Antibody Fv design against heat-shock protein 101

The target was heat-shock protein 101 from the Terrabacteria group, possibly a single domain of it.

Target sequence: MKCFSDPYLTLSFINTKLRDQYASLDVLCEDLNLNKEEVLKQLKTIDYIYDETKNAFVYRQMHSF

Starting Fv, with heavy chain (HC) and light chain (LC) each numbered sequentially: VH: EVQLVQSGAEVKKPGASVKVSCKASGYNIKYHDIHWVRQAPGQGLEWIGYILPFVGLPTYRRKFQGRVTMTADTSTSTVYMELSSLRSEDTAVYYCARGISFYDRSIIFAYWGQGTLVTVSS VL: DVQVTQSPSSLSASVGDRVTITCRSSQSLVDSDGINALSWYLHKPGKAPQLLIYEASTRASGVPDRFSGSGSGTDFTLTISSLQPEDFATYYCQQYYSVPYTFGQGTKVEIK

This is the structural model for those sequences.
């Protein structure tokens, strides 16, 4: 399958599946025939990055300098 | 204002199927999963499963695997739960529910339908 | 599966009483962010359940401040500081740490 054109829909789908069914993003992408790099790229556009310890995409905090 | 409105009560015989609808308003259902929870007479709440409406990929509690089917029609903002091979122990009030947010909090059930009584009797 | 068990199964109380209900989980409900994946609901016959507390201690919008939640890990408490006539109901805890999402067996709060 492909990522949704709406990044928030992709986020909702991926995080729900990581929470309930898949132990890692790699396993999820392999099983659903998703391109991992496309998923990472799309969710980065809304400031979400994959956190391996949480097994979820999390909002990236902005750093002030 | 988020609202979930369910179809009316059903009376069924053992071995039949029932299909309960849950019509959502006040938000776009493609962004939120919908969960189903039931309560049999004199019993507690029992989670059945959920569906991601736009993707159409449900997750079912193992106990219901093979008997429950969840579907969605995003054009009418309605989700459905069908339970087949009904038995008397399936007599319950069936609720649809939605979480607070559409990301990681969809399982904190802030919004509930009014409930649908399904009675299975011979 | 994660099981949650409530205590007591029922209780009798008077208006104005302080009521405590406990919920014990078969495993820790603390996620990697330190958040407890536990919620509390109020349920009256003929009505939909009402969310009271989530994340163990956060009150849902519109819930009176007489309702409070506490605890962490495996042991959680719902407290009603001064019971009101509308609070006679059945209360449920729910874990949302992992599938299947499970509810406690319920605690019925009855008028004395």
């Amino acid at each position: 399958m492909k990522c949704f054109s709406d990044p928030y829909l992709t986020l909702s789908f991926i995080n729900t599946k990581l929470r309930d069914q898949y132990a890692s993003l790699d396993v999820l992408c392999e099983d659903l025939n998703l391109n991992k790099e496309e998923v990472l790229k799309q969710l980065k556009t809304i400031d979400y990055i994959y956190d391996e310890t949480k097994n979820a995409f999390v909002y990236r905090q902005m750093h002030s300098f | 204002e988020v609202q979930l409105v369910q179809s009316g009560a059903e009376v069924k015989k053992p071995g039949a199927s029932v299909k309960v609808s849950c019509k959502a308003s006040g938000y776009n259902i493609k962004y939120h999963d919908i969960h189903w929870v039931r309560q049999a007479p004199g019993q507690g709440l029992e989670w059945i499963g959920y569906i991601l409406p736009f993707v159409g990929l449900p997750t079912y509690r193992r106990k219901f695997q093979g008997r429950v089917t969840m579907t969605a029609d995003t054009s009418t903002s309605t989700v459905y739960m069908e339970l087949s091979s009904l038995r008397s122990e399936d007599t319950a009030v069936y609720y649809c529910a939605r979480g607070i947010s559409f990301y990681d909090r969809s399982i904190i059930f802030a919004y509930w339908g009014q409930g649908t009584l399904v009675t299975v009797s011979s | 599966d994660v099981q949650v068990t409530q205590s007591p199964s029922s209780l009798s109380a008077s208006v104005g009483d302080r009521v405590t209900i406990t919920c014990r989980s078969s495993q820790s409900l603390v996620d990697s962010d330190g958040i407890n994946a536990l919620s509390w609901y109020l349920h009256k016959p003929g009505k939909a359940p009402q969310l009271l507390i989530y994340e163990a201690s956060t009150r849902a919008s519109g819930v009176p401040d007489r309702f409070s939640g506490s605890g962490s890990g495996t042991d959680f408490t719902l407290t009603i500081s001064s019971l009101q006539p509308e609070d006679f109901a059945t209360y449920y805890c729910q874990q949302y740490y992992s599938v299947p999402y499970t509810f406690g067996q319920g605690t019925k709060v009855e008028i004395k």

All structures and binding outcomes were computed, and none was tested by experiment.

Trial 1, HC F102L in CDR-H3, left predicted binding about the same. An aromatic ring became a smaller aliphatic group, but neither version could be placed reliably on the target. The starting design remained the current lead.

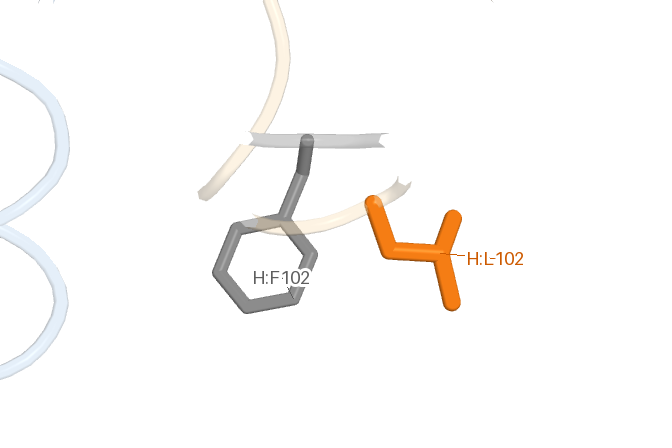
HC F102L, with the old binder overlaid on the new pose, the old side chain gray and the new one orange; target residues, blue in close-ups, are too distant to appear. In every panel, a dashed line is a polar contact in that particular model; the text follows the consensus of the predictions, so the two can differ.

Trial 2 combined HC Y31R in CDR-H1 with HC L52K in CDR-H2, and the modelled interaction got weaker. Both replacements added positive charge, but without a dependable pose the loss could not be traced to either. Both were dropped.

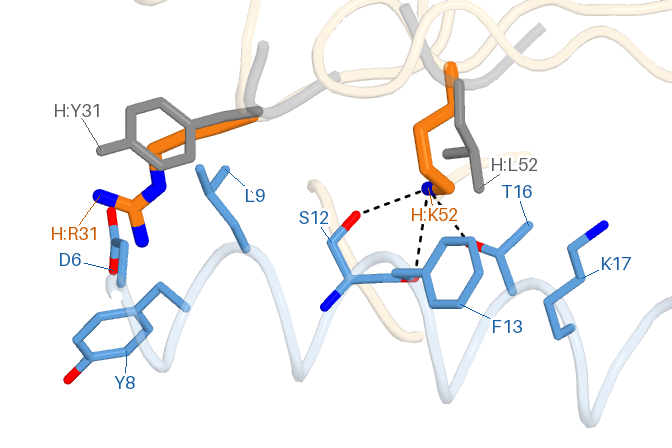
HC Y31R and HC L52K with target Asp6, Tyr8, Leu9, Ser12, Phe13, Thr16 and Lys17.

Trial 3 paired HC V55P in CDR-H2 with LC D33S in CDR-L1 and roughly matched the current lead in silico. Proline restricted the backbone and serine removed a charge, but the binding geometry stayed uncertain. Neither was kept.

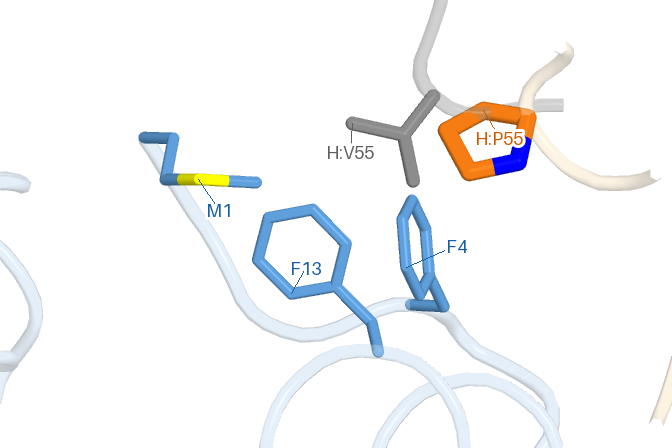
HC V55P with target Met1, Phe4 and Phe13.

In trial 4, HC F102Y, HC S106W and LC Y101W together underperformed in silico. All three enlarged side chains in the CDR3 loops. No trustworthy contacts were available to explain the result, and the set was discarded.

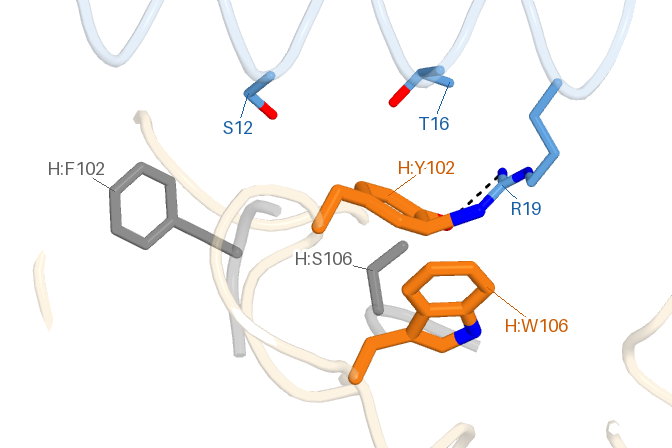
HC F102Y and HC S106W with target Ser12, Thr16 and Arg19, the old binder overlaid on the new pose.

Trial 5 introduced HC L57M, HC I107E and LC S32E, giving a design expected to be a weaker binder. CDR-H2 received a conservative hydrophobic replacement, while CDR-H3 and CDR-L1 each gained a negative charge. The pose was unresolved, so the cause was unclear, and the current lead stood.

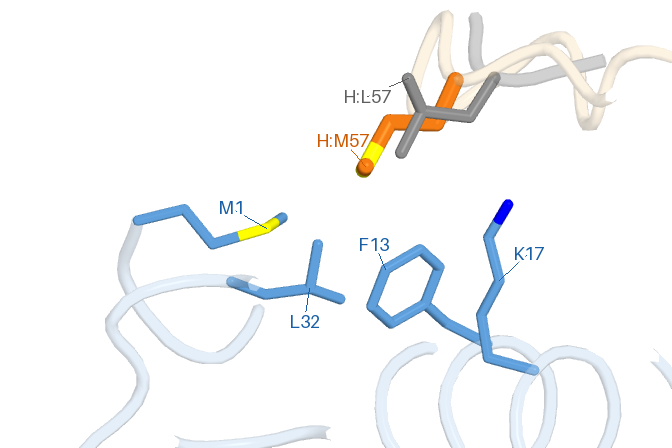
HC L57M with target Met1, Phe13, Lys17 and Leu32.

With HC K30F in trial 6, the modelled interaction weakened. A flexible, charged CDR-H1 side chain became a bulky ring, though neither had reliable contacts to compare. Lysine was retained.

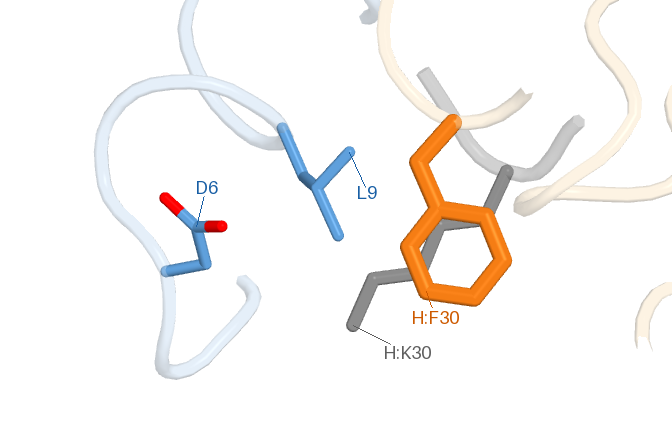
HC K30F with target Asp6 and Leu9.

Trial 7 tried HC K30I, which made little predicted difference and was not adopted. Since isoleucine also removed the charge, the previous setback may have reflected the size or shape of phenylalanine. The structures were too uncertain to confirm this.

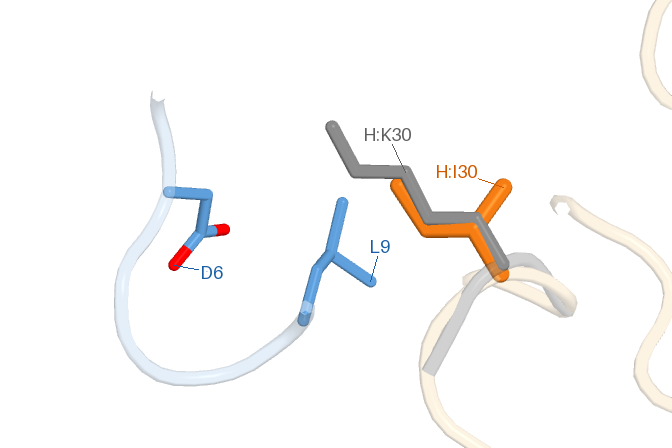
HC K30I with target Asp6 and Leu9.

Trial 8, HC F54V in CDR-H2, performed about as well as the current lead in silico. The position became smaller but stayed hydrophobic, and the Fv still lacked a well-defined placement. Phenylalanine stayed.

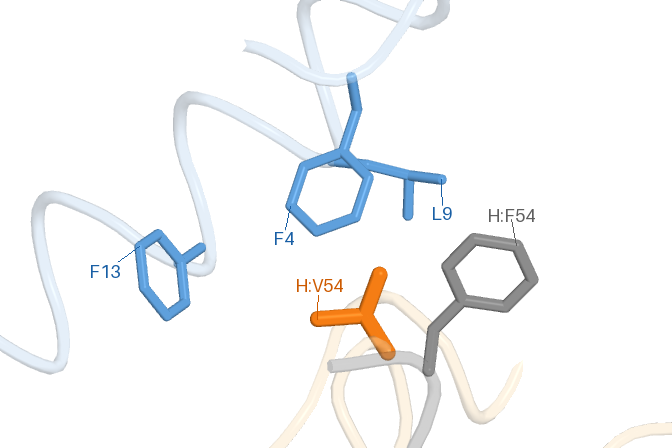
HC F54V with target Phe4, Leu9 and Phe13.

The HC D33K design of trial 9 was expected to be a weaker binder. The replacement reversed a charge in CDR-H1, but no credible pose showed why that mattered. It was set aside.

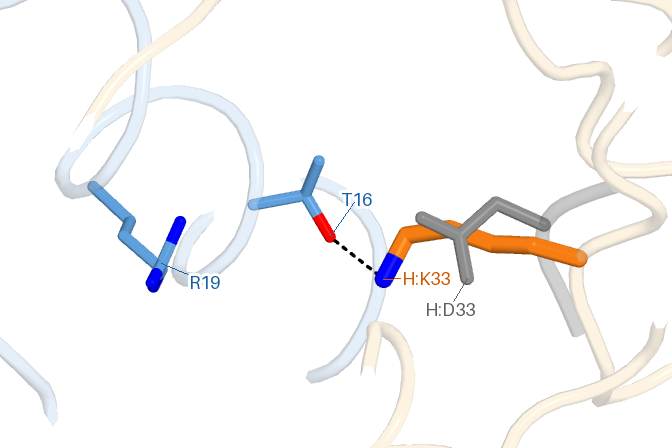
HC D33K with target Thr16 and Arg19.

Trial 10 made HC L57D, and the modelled interaction got stronger. The Fv now had a credible pose, in which the new CDR-H2 aspartate formed a salt bridge with Lys17 on a target helix. Neither leucine nor the methionine tried earlier could supply that charge pair, which plausibly helped fix the orientation. This design became the current lead.

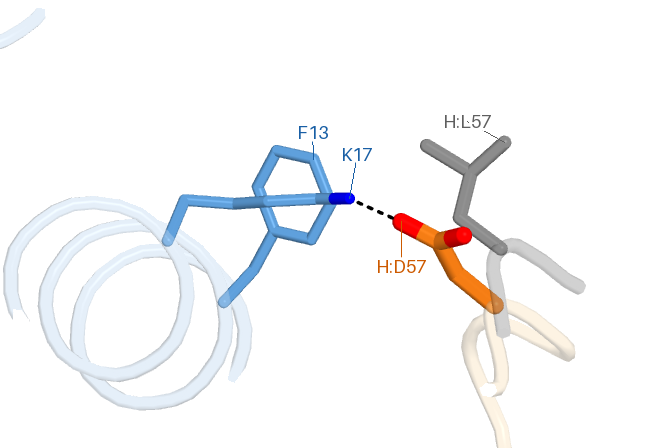
HC L57D with target Phe13 and Lys17.

Trial 11 combined HC V55P, HC F102N and HC D104K and outperformed the current lead in silico by a wide margin. HC Val55 had rested against target Phe4, Leu9 and Phe13, and proline kept the contacts with the two rings. HC Phe102 had lain against target Tyr8 and Ser12, whereas asparagine found no lasting partner. HC position 104 had none before or after.

Elsewhere, HC Phe54 gained packing with target Phe4, HC Asp57 with target Phe13, and HC Tyr103 with target Asn15. HC Lys30 lost its packing and salt bridge with target Asp6, and HC Tyr31 lost a backbone hydrogen bond to target Ser12. The loops may have settled into a better fit, but no single replacement could be credited, and the same proline had brought no gain in the setting of trial 3. All three were carried forward.

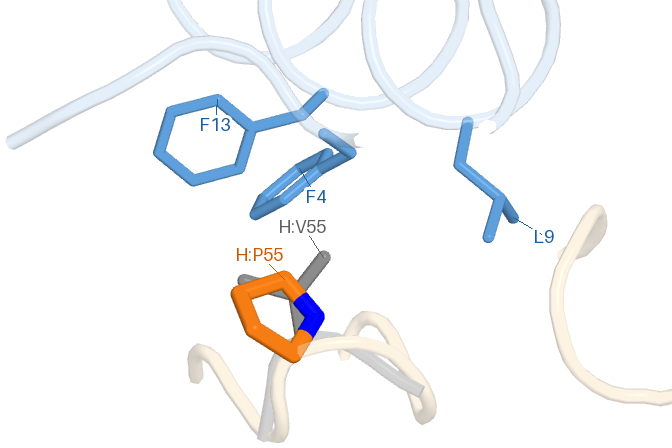
HC V55P with target Phe4, Leu9 and Phe13.

In trial 12, HC P55N, HC Y103S and HC R105S made the modelled interaction far weaker. HC Pro55 had contacted target Phe4 and Phe13, while HC Tyr103 had packed against target Asn15 and Ala56 and made a backbone hydrogen bond to target Arg19. HC Arg105 had no persistent contact. After the replacements, the Fv could no longer be placed reliably. Trading two packing residues for small polar ones was a likely cause, although the effects were not separated. None was kept.

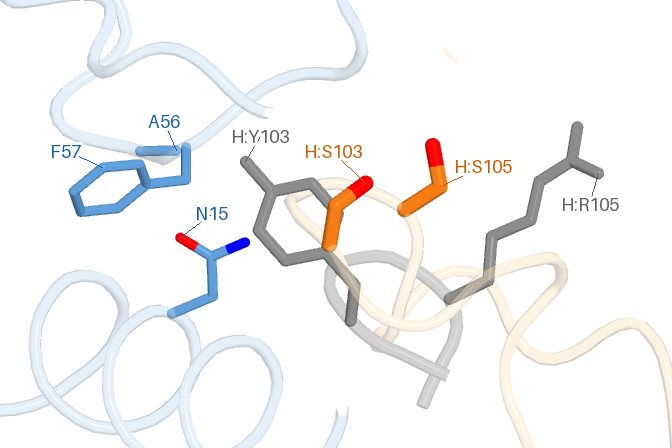
HC Y103S and HC R105S with target Asn15, Ala56 and Phe57.

Trial 13 brought HC S101G and HC S106D into CDR-H3, and the result was expected to be a stronger binder. The hydrogen bond from HC Ser106 to target Arg19 became a salt bridge from aspartate. HC Tyr103 also gained packing against that arginine, while HC Asp33 lost its salt bridge to it. HC position 101 made no sustained contact in either form. The new charge pair offered the simplest explanation, though backbone freedom from glycine may have contributed. Both entered the current lead.

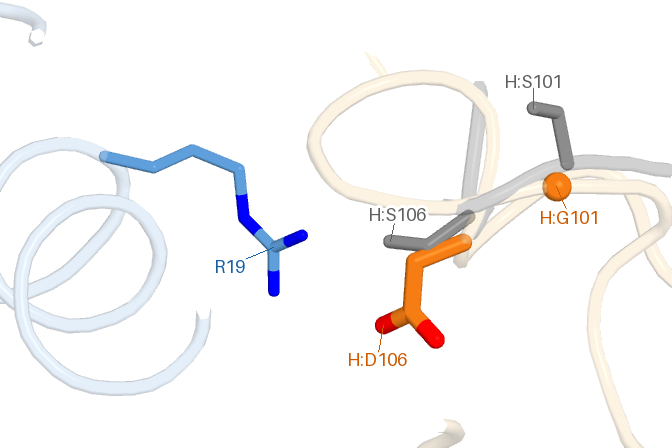
HC S101G and HC S106D with target Arg19.

Trial 14, HC Y50W with HC F54Y in CDR-H2, underperformed severely in silico. HC Tyr50 had packed against target Thr16 and Asp20; tryptophan kept a hydrogen bond to target Asp20 but packed against target Thr16 and Lys17. At HC position 54, tyrosine retained target Phe4 but lost target Leu9.

HC Pro55 reached target Met1, and HC Pro58 (through a backbone bond) and HC Thr59 gained hydrogen bonds to target Lys17. However, HC Leu52 left target Thr16, and HC Tyr103 lost its backbone bond to target Arg19 and its contact with target Ala56. One or both larger side chains probably shifted a closely fitted interface. The pair was rejected.

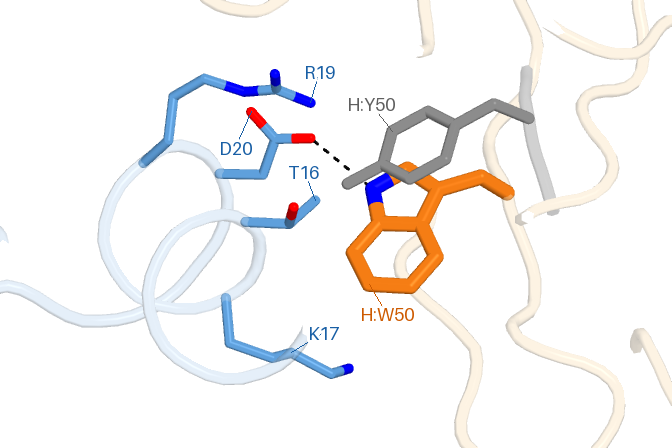
HC Y50W with target Thr16, Lys17, Arg19 and Asp20.

Trial 15 tested HC D106G, and the modelled interaction became weaker. Glycine only grazed target Arg19, where aspartate had formed a salt bridge, and HC Tyr103 lost its packing against target Arg19 and Ala56. LC Ser32 exchanged packing with target Lys54 for a hydrogen bond to the backbone of target Thr53. HC Tyr31 met target Tyr8 and HC Asp33 regained its bridge to target Arg19, apparently without compensating. This single replacement supported a contribution from HC Asp106 itself, which was retained.

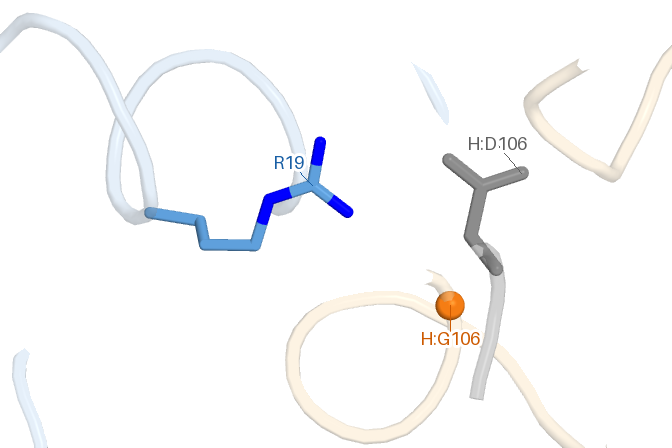
HC D106G with target Arg19.

The best design overall came from trial 13 and carried HC V55P, L57D, S101G, F102N, D104K and S106D, with the LC unchanged. It had a confidently modelled interface and was expected to be a far stronger binder than the start.

Final Fv: VH: EVQLVQSGAEVKKPGASVKVSCKASGYNIKYHDIHWVRQAPGQGLEWIGYILPFPGDPTYRRKFQGRVTMTADTSTSTVYMELSSLRSEDTAVYYCARGIGNYKRDIIFAYWGQGTLVTVSS VL: DVQVTQSPSSLSASVGDRVTITCRSSQSLVDSDGINALSWYLHKPGKAPQLLIYEASTRASGVPDRFSGSGSGTDFTLTISSLQPEDFATYYCQQYYSVPYTFGQGTKVEIK

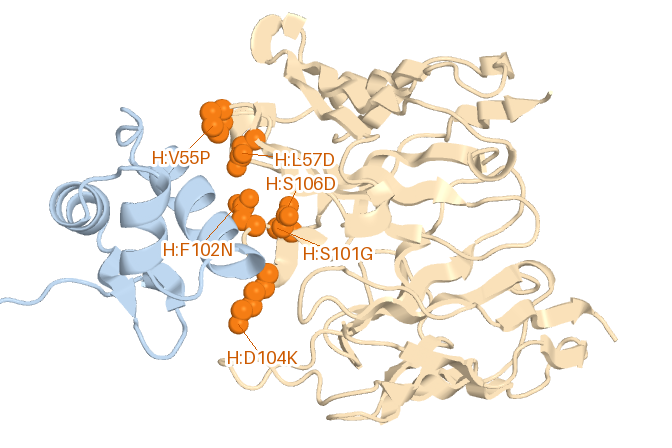
The final complex, with the target pale blue, the binder pale orange and side chains that differ from the start shown as orange spheres.

The predictions favored acidic side chains facing the target's basic ones. The best-supported pairs were HC Asp57 with target Lys17 and HC Asp106 with target Arg19, and LC Asp33 also bridged to target Lys54. Target Phe4, Leu9 and Phe13 formed a hydrophobic patch suited to compact or nonpolar groups, supplied by HC Leu52, Phe54 and Pro55. Tyrosines served the more polar surface: HC Tyr50 at target Thr16 and Asp20, HC Tyr103 at target Asn15, Arg19 and Ala56, and LC Tyr101 hydrogen bonding to target Arg19 and Asp20. HC position 102 did not need a ring.

The predictions disfavored removing the acid at HC 106 and, in the starting design, lysine at HC 33 or phenylalanine at HC 30. On evidence from grouped replacements only, they also argued against positive charges at HC 31 and 52, larger aromatics at HC 50 and 54, and small polar residues at HC 55 and 103.